Student: The target is the DMP19 C-terminal domain-containing protein of Actinoplanes sp. OR16, possibly just one domain of it: MLTSLQDPRCDDAWQASGYPDGMKPAFTPSEADLVWNRAAAQRGDGAGDRHLSALLLAHGAVMNGGPGHAASSLGSAELDAAVAGFRYFGLKELASVVQQFPEAGSSDEEEDRLNEAYLVLAPEDSLLFDAFAAKFFGSPSDFEPIKEQR

The starting design is a 77-residue minibinder: MTRSRSDYGYIQIRLPIPDPEEALEDALEALEEIGAEDSVIGIMVAESDDSSILVVYVPSEERREIGRRLEEALSRR

Predicted starting complex, target first:
């Protein structure tokens, strides 16, 4: 774990990488960006933070390896938490698809159907970010406060 | 402004490597192995219990392919 310039844990990792020339903290990321990045690292103690973290774990898994991969790598408890997370952010159709992920292992046809259904509903991360941001600005007390970053 | 949220995709992988510095080294090596190092907009590794959480930001259009290949490469290590 490294020291931080913005979000202590996330910003330290970004700084330590130095990897891409295009990775520059040119301007202040929005509060929503900081909360999202914190949740991506599975951090944040508010109920909203925990819902976002659960959602992102499933989203990452399905986008990396499909519904069957997500169901096997997360297990039932983490998948259930992800379903609740999608519902919390008002993404009820996505929640319904994610709830079916355990059925993906039954056949290639189910895997393909669920993968396609997921991708139609969430073709890009921005759709999830927009739903998150709406909830965050509507109910900011559900999320752990952002510390002064500069 | 830095980047618009719509400009990049988010990749998250949970690694069974508790030391985040070791996980970061493995992640950078895997990104080089798959030829994606020039596409990385940002990378973070956070400590989480007995594991590390790797987060990589890449251009949106490359998120799915890089995520798949990175997951495969890291699973081979």
């Amino acid at each position: 774990m490294l020291t931080s310039l913005q979000d202590p844990r996330c910003d330290d990792a970004w700084q330590a990488s130095g990897y891409p020339d295009g990775m520059k903290p040119a301007f202040t990321p929005s509060e929503a960006d900081l909360v999202w990045n914190r949740a991506a690292a599975q951090r944040g103690d508010g109920a909203g933070d925990r819902h976002l973290s659960a959602l992102l774990l499933a989203h990452g898994a399905v986008m990396n390896g499909g519904p069957g991969h997500a169901a096997s790598s997360l297990g039932s408890a983490e998948l259930d938490a992800a379903v609740a997370g999608f519902r919390y952010f008002g993404l009820k159709e996505l929640a319904s698809v994610v709830q079916q992920f355990p059925e993906a292992g039954s056949s290639d046809e189910e895997e393909d159907r669920l993968n396609e259904a997921y991708l139609v509903l969430a073709p890009e991360d921005s759709l999830l970010f927009d739903a998150f941001a709406a909830k965050f600005f509507g109910s900011p007390s559900d999320f752990e406060p952002i510390k002064e970053q500069r | 402004m830095t980047r618009s949220r719509s400009d990049y995709g988010y990749i998250q992988i949970r690694l069974p490597i508790p030391d985040p510095e070791e996980a970061l080294e493995d992640a950078l090596e895997a990104l080089e192995e798959i030829g994606a190092e020039d596409s990385v907009i940002g990378i973070m590794v956070a400590e989480s219990d007995d594991s590390s959480i790797l987060v990589v930001y890449v251009p949106s259009e490359e998120r799915r392919e890089i995520g798949r290949r990175l997951e495969e490469a890291l699973s081979r290590r």

Where does it sit?

Tutor: Its strands and second helix meet a mostly helical surface that includes the target's Trp36, Ala40, Leu56 and Asn64, bordered by loops carrying Arg43 and Glu124. All structures and outcomes here are computed predictions, with no binding measurements behind them.

Student: Each step changes the best design so far, the incumbent. Should the swap G42D go into affinity maturation?

Tutor: Yes, it is predicted to boost binding, and it carries forward. The binder's Gly42, on strand 2, has no steady contact, and aspartate only grazes the target's Thr3. The binder shifts, its Met44 leaving target Ala41 and its Val55 leaving target Ala40. These contacts don't explain the gain.

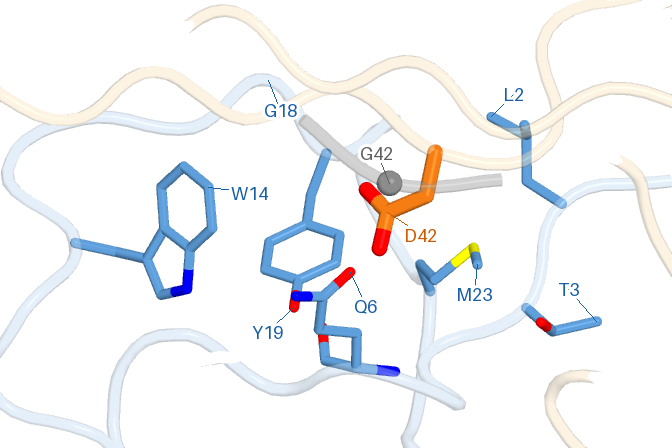
G42D near target Thr3, Trp14 and Met23, with the old side chain gray, the new one orange and target residues blue. Here and below, any dashes link polar atoms that lie close in one sampled model; the text goes by what most predictions agree on, which may be fewer bonds.

Student: Do R14Q and R68K together make a weaker binder?

Tutor: Yes, weaker in the prediction, so the incumbent stays. The binder's Arg14, on strand 1, forms a salt bridge with target Glu78, whereas neutral glutamine finds no lasting partner. At position 68 on helix 2, arginine and lysine both just brush target Asn64. The lost charge pair is the likelier cause, though neither swap appears alone.

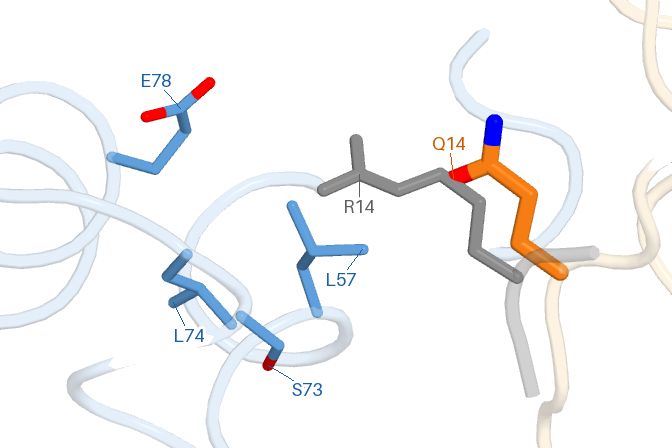
R14Q beside target Ser73, Leu74 and Glu78.

Student: Is V40A with G67L an improvement?

Tutor: No, a large predicted regression, and both are dropped. Originally the binder's loop residue Val40 lightly touches target Leu2, and Gly67 on helix 2 lightly touches target Asn64. The variant has no reliable placement on the target. Leucine may crowd a spot where glycine fits, but the alanine could also be responsible.

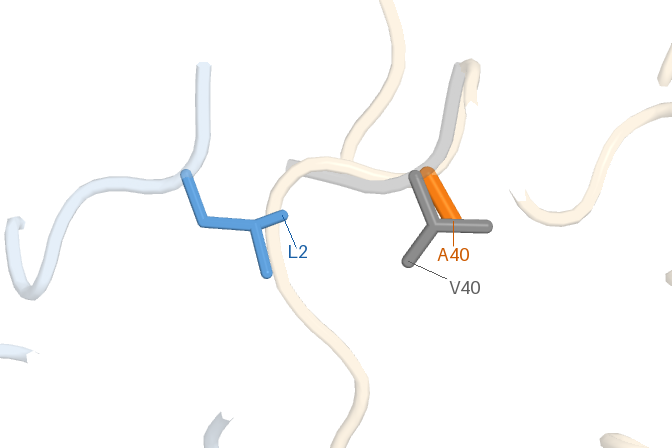
V40A near target Leu2, overlaid on the incumbent's pose.

Student: Does R3W weaken or strengthen the grip?

Tutor: Neither; the modelled grip is essentially unchanged, and Arg3 stays. This binder loop residue has no consistent contact, and tryptophan merely skims target Phe27 as the pose moves. A large aromatic ring probably adds little unless it is buried.

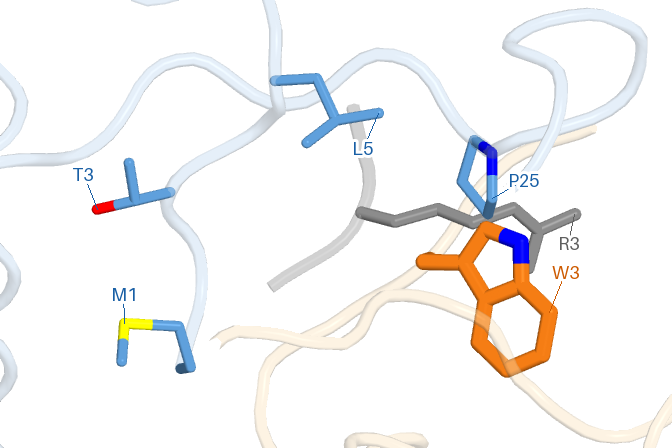
R3W near target Met1, Thr3, Leu5 and Pro25.

Student: How does binding shift, if at all, with Q12N and S48L?

Tutor: Predicted binding shifts upward, making this the incumbent. On binder strand 1, Gln12 hydrogen-bonds to the backbone of target Ala40 and Leu57. The shorter asparagine bonds to the backbone of target Leu56 instead, while its own backbone keeps a bond to target Asn64. In a binder loop, Leu48 rests against target Gln42, which serine scarcely reaches. Either a better-fitting amide or the added packing could help.

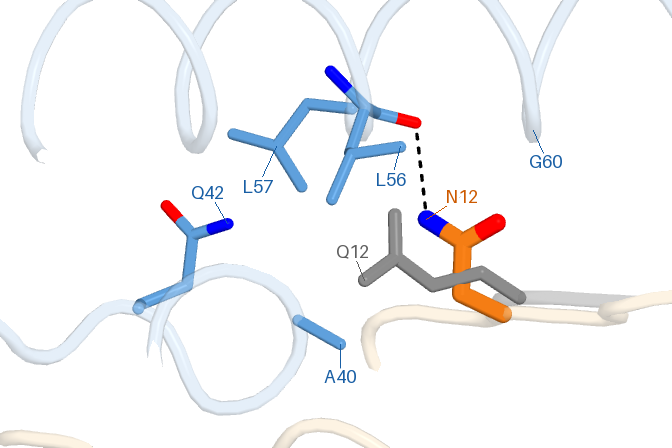
Q12N among target Ala40, Leu56, Leu57 and Gly60.

Student: Would S4H with L24I disrupt binding?

Tutor: Yes, the prediction worsens, and neither is kept. The binder's loop residue Ser4 has no steady partner, and histidine only grazes target Phe27. On helix 1, Leu24 lies against target Ala16, Ser17 and Gly18, but isoleucine just brushes Ser17. Binder Ile43 and Val45 also lose their backbone hydrogen bonds to target Gly18 and Ala16. Isoleucine's branching near the backbone may unsettle this edge.

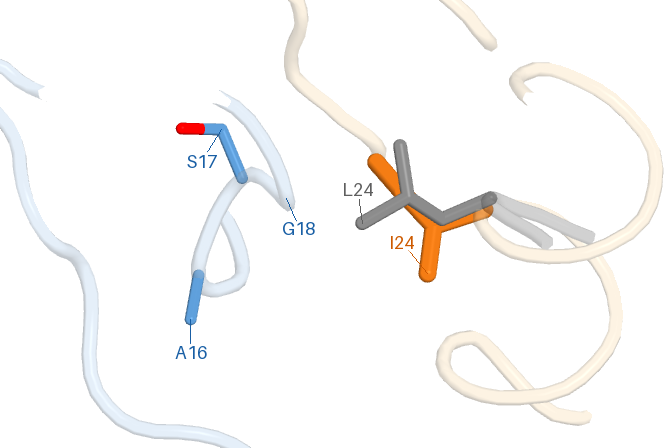
L24I beside target Ala16, Ser17 and Gly18.

Student: Should G9E and M44D go into affinity maturation?

Tutor: Yes, they are expected to boost binding, and both join the incumbent. On binder strand 2, position 44 trades methionine's packing on target Trp14 for a salt bridge with target Arg43. On strand 1, Gly9 hardly meets target Asp125, whereas glutamate packs against it and bonds to its backbone, despite the like charges of target Glu124 and Asp125.

The pose also shifts. Binder Arg5 gains a hydrogen bond to target Asn37, and binder Tyr10 gains packing on target His59 and a bond to the backbone of target Leu56. Tyr10's backbone bond to target Asp125 goes, as do some helix 1 region contacts with target Gln15 and Ala16. Credit can't be divided between the swaps.

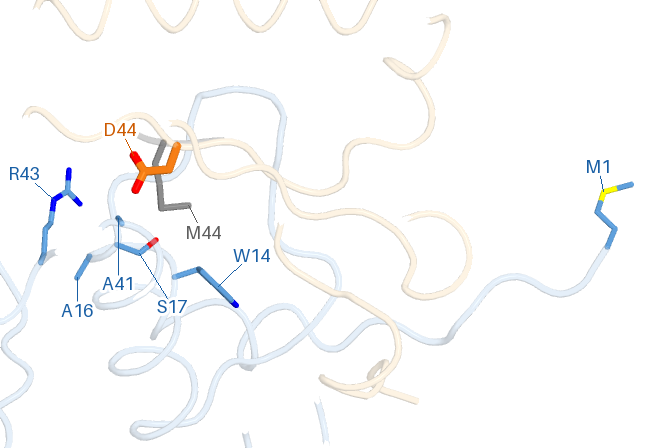
M44D near target Trp14, Ala41 and Arg43.

Student: Do R3T and R63S make a weaker binder?

Tutor: Yes, far weaker by prediction, so both are discarded. The binder's Arg63, on helix 2, packs against target Met63 and hydrogen-bonds to target Asn64 and the Gly60 backbone. Little serine keeps none of this. Loop position 3 loses only faint contact with target Ala26 and Phe27. As the pose moves, binder Arg14 also loses its bond to the backbone of target Ser73. Since position 3 tolerated tryptophan earlier, I suspect mainly position 63.

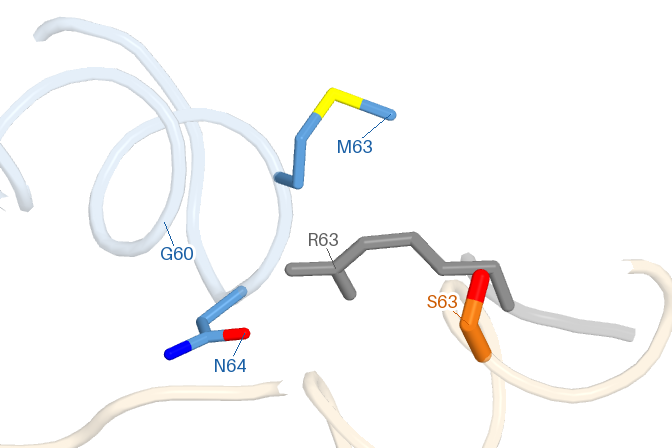
R63S beside target Gly60, Met63 and Asn64.

Student: Is I53A with R64N an improvement?

Tutor: No, the modelled regression is large, and the incumbent stands. The binder's Ile53, on strand 3, covers target Ala41 and Gln42, while Arg64 on helix 2 lies against target Met63 and Leu119. The variant finds no trustworthy pose. Both swaps shorten a packing side chain, which plausibly removes support in two places.

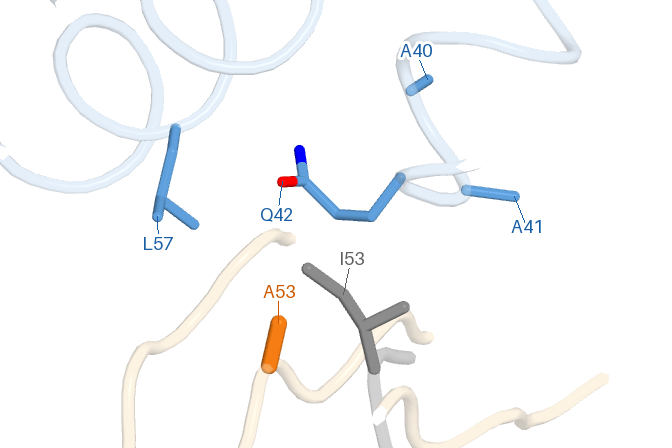
I53A near target Ala40, Ala41, Gln42 and Leu57.

Student: Does E9R weaken or strengthen the grip?

Tutor: Neither, as computed, so Glu9 stays. Arginine replaces the nearby like charges with a salt bridge to target Glu124 and still packs on target Asp125. However, the bond to that aspartate's backbone disappears, and in the shifted pose binder Arg5 loses target Asn37 and binder Tyr10 loses Asp125. The gains and losses may cancel.

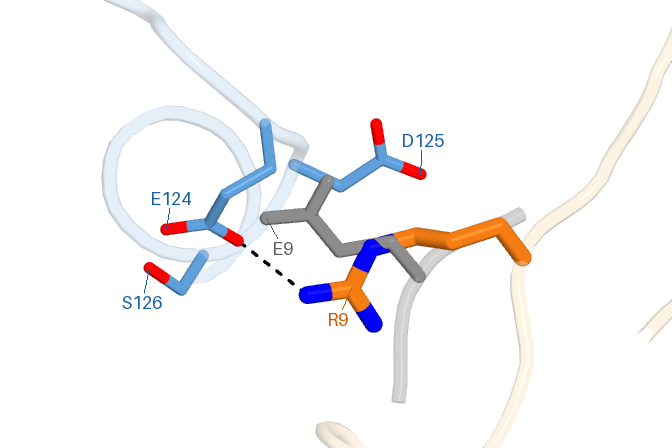
E9R beside target Glu124, Asp125 and Ser126.

Student: How does binding shift with R68H?

Tutor: Predicted binding doesn't shift appreciably, and the swap isn't kept. On binder helix 2, histidine bonds to the backbone of target Asn64, a residue arginine only brushes. But the pose moves, breaking the bonds from binder Arg5 to target Asn37 and from binder Asn12 to the backbone of target Ala40, Asn12's partner in this incumbent. A new hydrogen bond need not be a net gain.

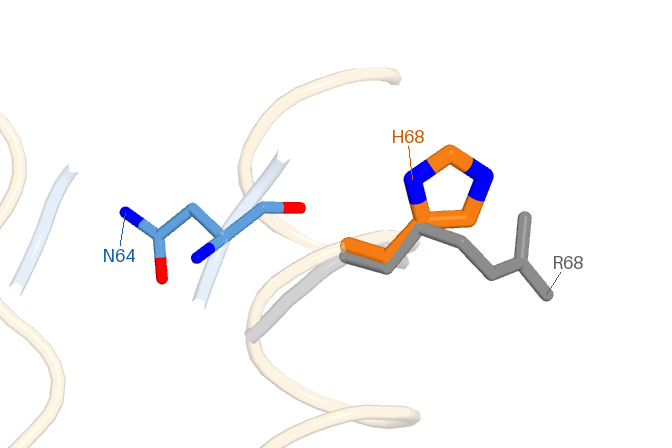
R68H beside target Asn64.

Student: Would Y57T disrupt binding?

Tutor: Yes, predicted binding suffers, so tyrosine stays. The binder's Tyr57, on strand 3, both packs on target Asn37 and hydrogen-bonds to it. Threonine keeps a hydroxyl but apparently lacks the reach, and makes no steady contact. Binder Tyr10 takes up Asn37 at the expense of target Ala40 and the Leu56 backbone, and binder Arg5 loses Asn37.

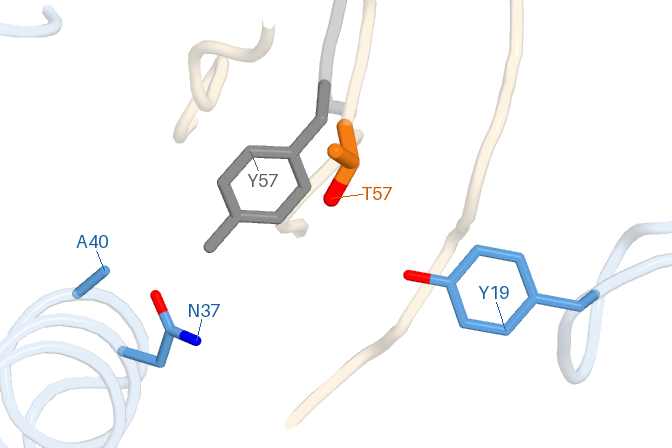
Y57T near target Tyr19, Asn37 and Ala40.

Student: Should E9G and D42M go into affinity maturation?

Tutor: No, they are predicted to undermine binding. Glycine gives up binder Glu9's packing and hydrogen bond at target Asp125. On strand 2, Met42 packs on target Met23, where aspartate only skims target Trp14 and Pro20. The binder shifts, gaining some contacts but losing the Arg5 and Asn12 bonds just described and Val55's packing on target Ala41. The new hydrophobic contact evidently isn't enough, though either swap could be at fault.

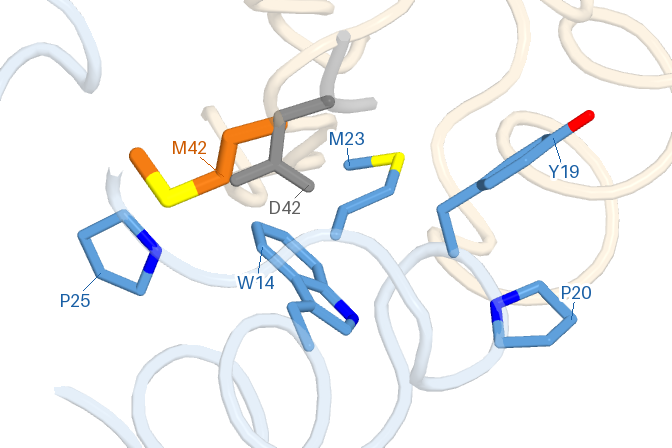
D42M near target Trp14, Pro20 and Met23.

Student: Do I41W and Y57F make a weaker binder?

Tutor: No, modelled binding is about the same, and the incumbent remains. On binder strand 2, Ile41 grazes target Met23, and tryptophan has no steady contact. Phe57 loses the hydrogen bond to target Asn37 but still packs there. The same Arg5 and Asn12 bonds go as the pose moves. Set beside threonine, this suggests that the ring at 57 matters more than the hydroxyl.

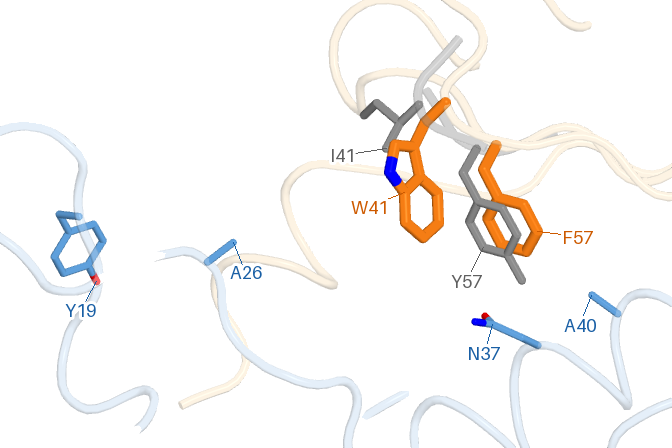
Y57F and I41W near target Tyr19, Ala26, Asn37 and Ala40.

Student: Is L48H with G67A an improvement?

Tutor: No, a predicted regression, so neither is kept. The binder's loop residue His48 packs on target Gln42, which leucine now only brushes. On helix 2, alanine touches target Asn64 as lightly as glycine does. The pose shifts, bringing binder Asp49 near the like-charged target Glu78, pulling binder Tyr10 off target Ala40 and again breaking the Arg5 and Asn12 bonds. Both enlargements of Gly67 accompany losses, hinting at limited room, but each has a companion swap.

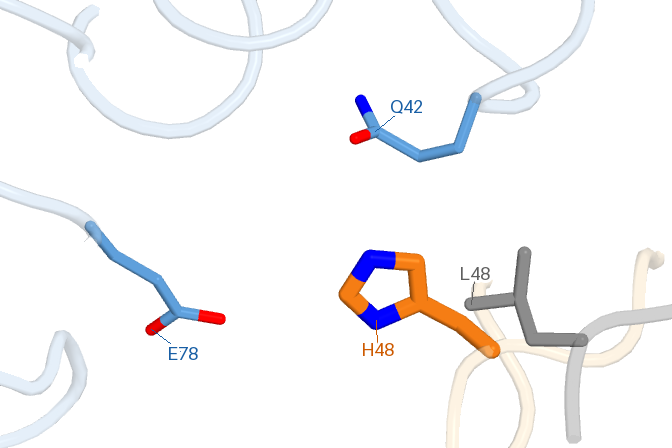
L48H near target Gln42 and Glu78.

Student: Do Y10R and E71Q weaken or strengthen the grip?

Tutor: They greatly weaken the computed grip and are dropped. The binder's Tyr10, on strand 1, nestles among target Trp36, Ala40, Leu56, His59, Gly60 and Asp125, bonding to the Leu56 and Gly60 backbone. Arginine bridges to Asp125 and bonds to target Asn37, but keeps only Trp36 for packing. On helix 2, Gln71 still rests on target Asn64 and His69, but lacks glutamate's hydrogen bonds to them. The pose shifts too. A salt bridge seems a poor replacement for a well-seated ring, though both swaps may contribute.

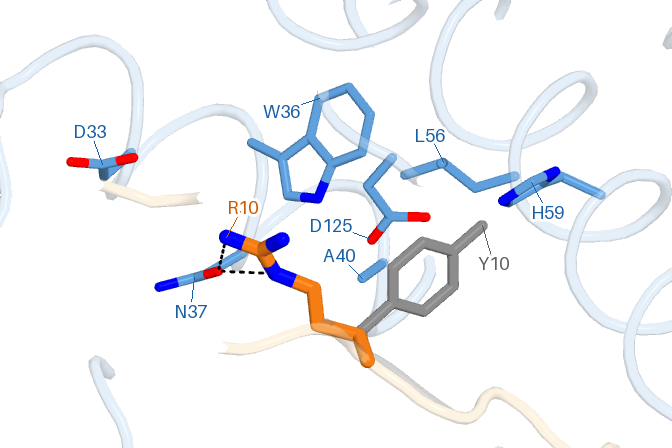
Y10R among target Trp36, Asn37, Leu56, His59 and Asp125.

Student: How does binding shift with E9G and N12Q?

Tutor: Sharply downward in the prediction, so the incumbent holds. Both strand 1 positions revert to their starting residues. Gly9 loses the hold on target Asp125, while Gln12 keeps asparagine's hydrogen bonds and adds packing on target Leu57. As the pose moves, binder Arg5 loses target Asn37 and binder Ile53 loses target Ala41. These contacts don't fully explain so large a drop.

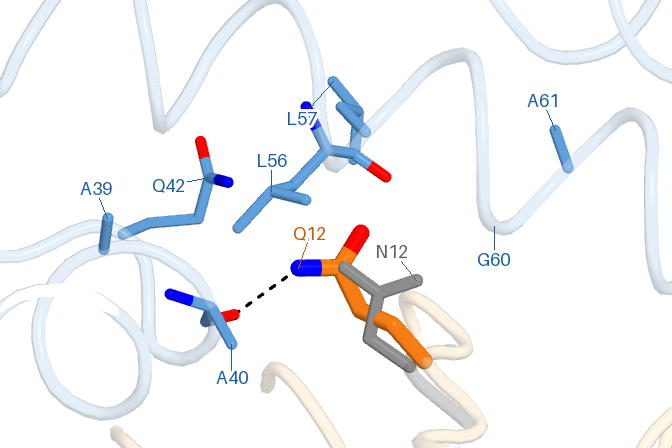
N12Q among target Ala40, Leu56, Leu57 and Gly60.

Student: Which design is best overall?

Tutor: The one from step seven, carrying G9E, Q12N, G42D, M44D and S48L. It is predicted to bind far better than the start, with a confidently modelled interface: MTRSRSDYEYINIRLPIPDPEEALEDALEALEEIGAEDSVIDIDVAELDDSSILVVYVPSEERREIGRRLEEALSRR

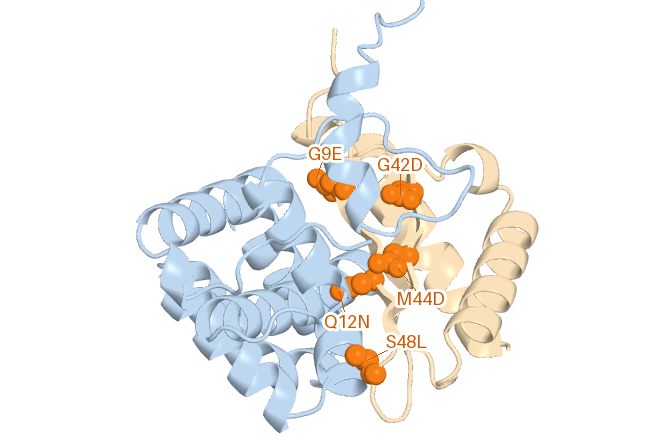
The final complex, with the target pale blue, the binder pale orange and side chains that differ from the start as orange spheres.

Student: What does this target want from a binder?

Tutor: The predictions favor aromatic rings at binder position 10, between target Trp36 and His59, and at 57, against target Asn37. They favor hydrophobic side chains at 53 and 55 over target Ala41, and a short amide at 12. On helix 2, long arginines at 63 and 64 cover target Met63, while Glu71 bonds to target Asn64 and His69.

The favored design also pairs binder Arg5, Arg14 and Asp44 with target Asp33, Glu78 and Arg43, respectively. Position 9 seems to want a long side chain reaching target Asp125, with either charge tolerated, and aspartate is favored over glycine at 42.

The predictions argue against shortening the packing residues, enlarging Gly67 or trading Tyr10's ring for a charge pair. Most of that evidence comes from paired swaps, so the preferences at individual positions remain inferences.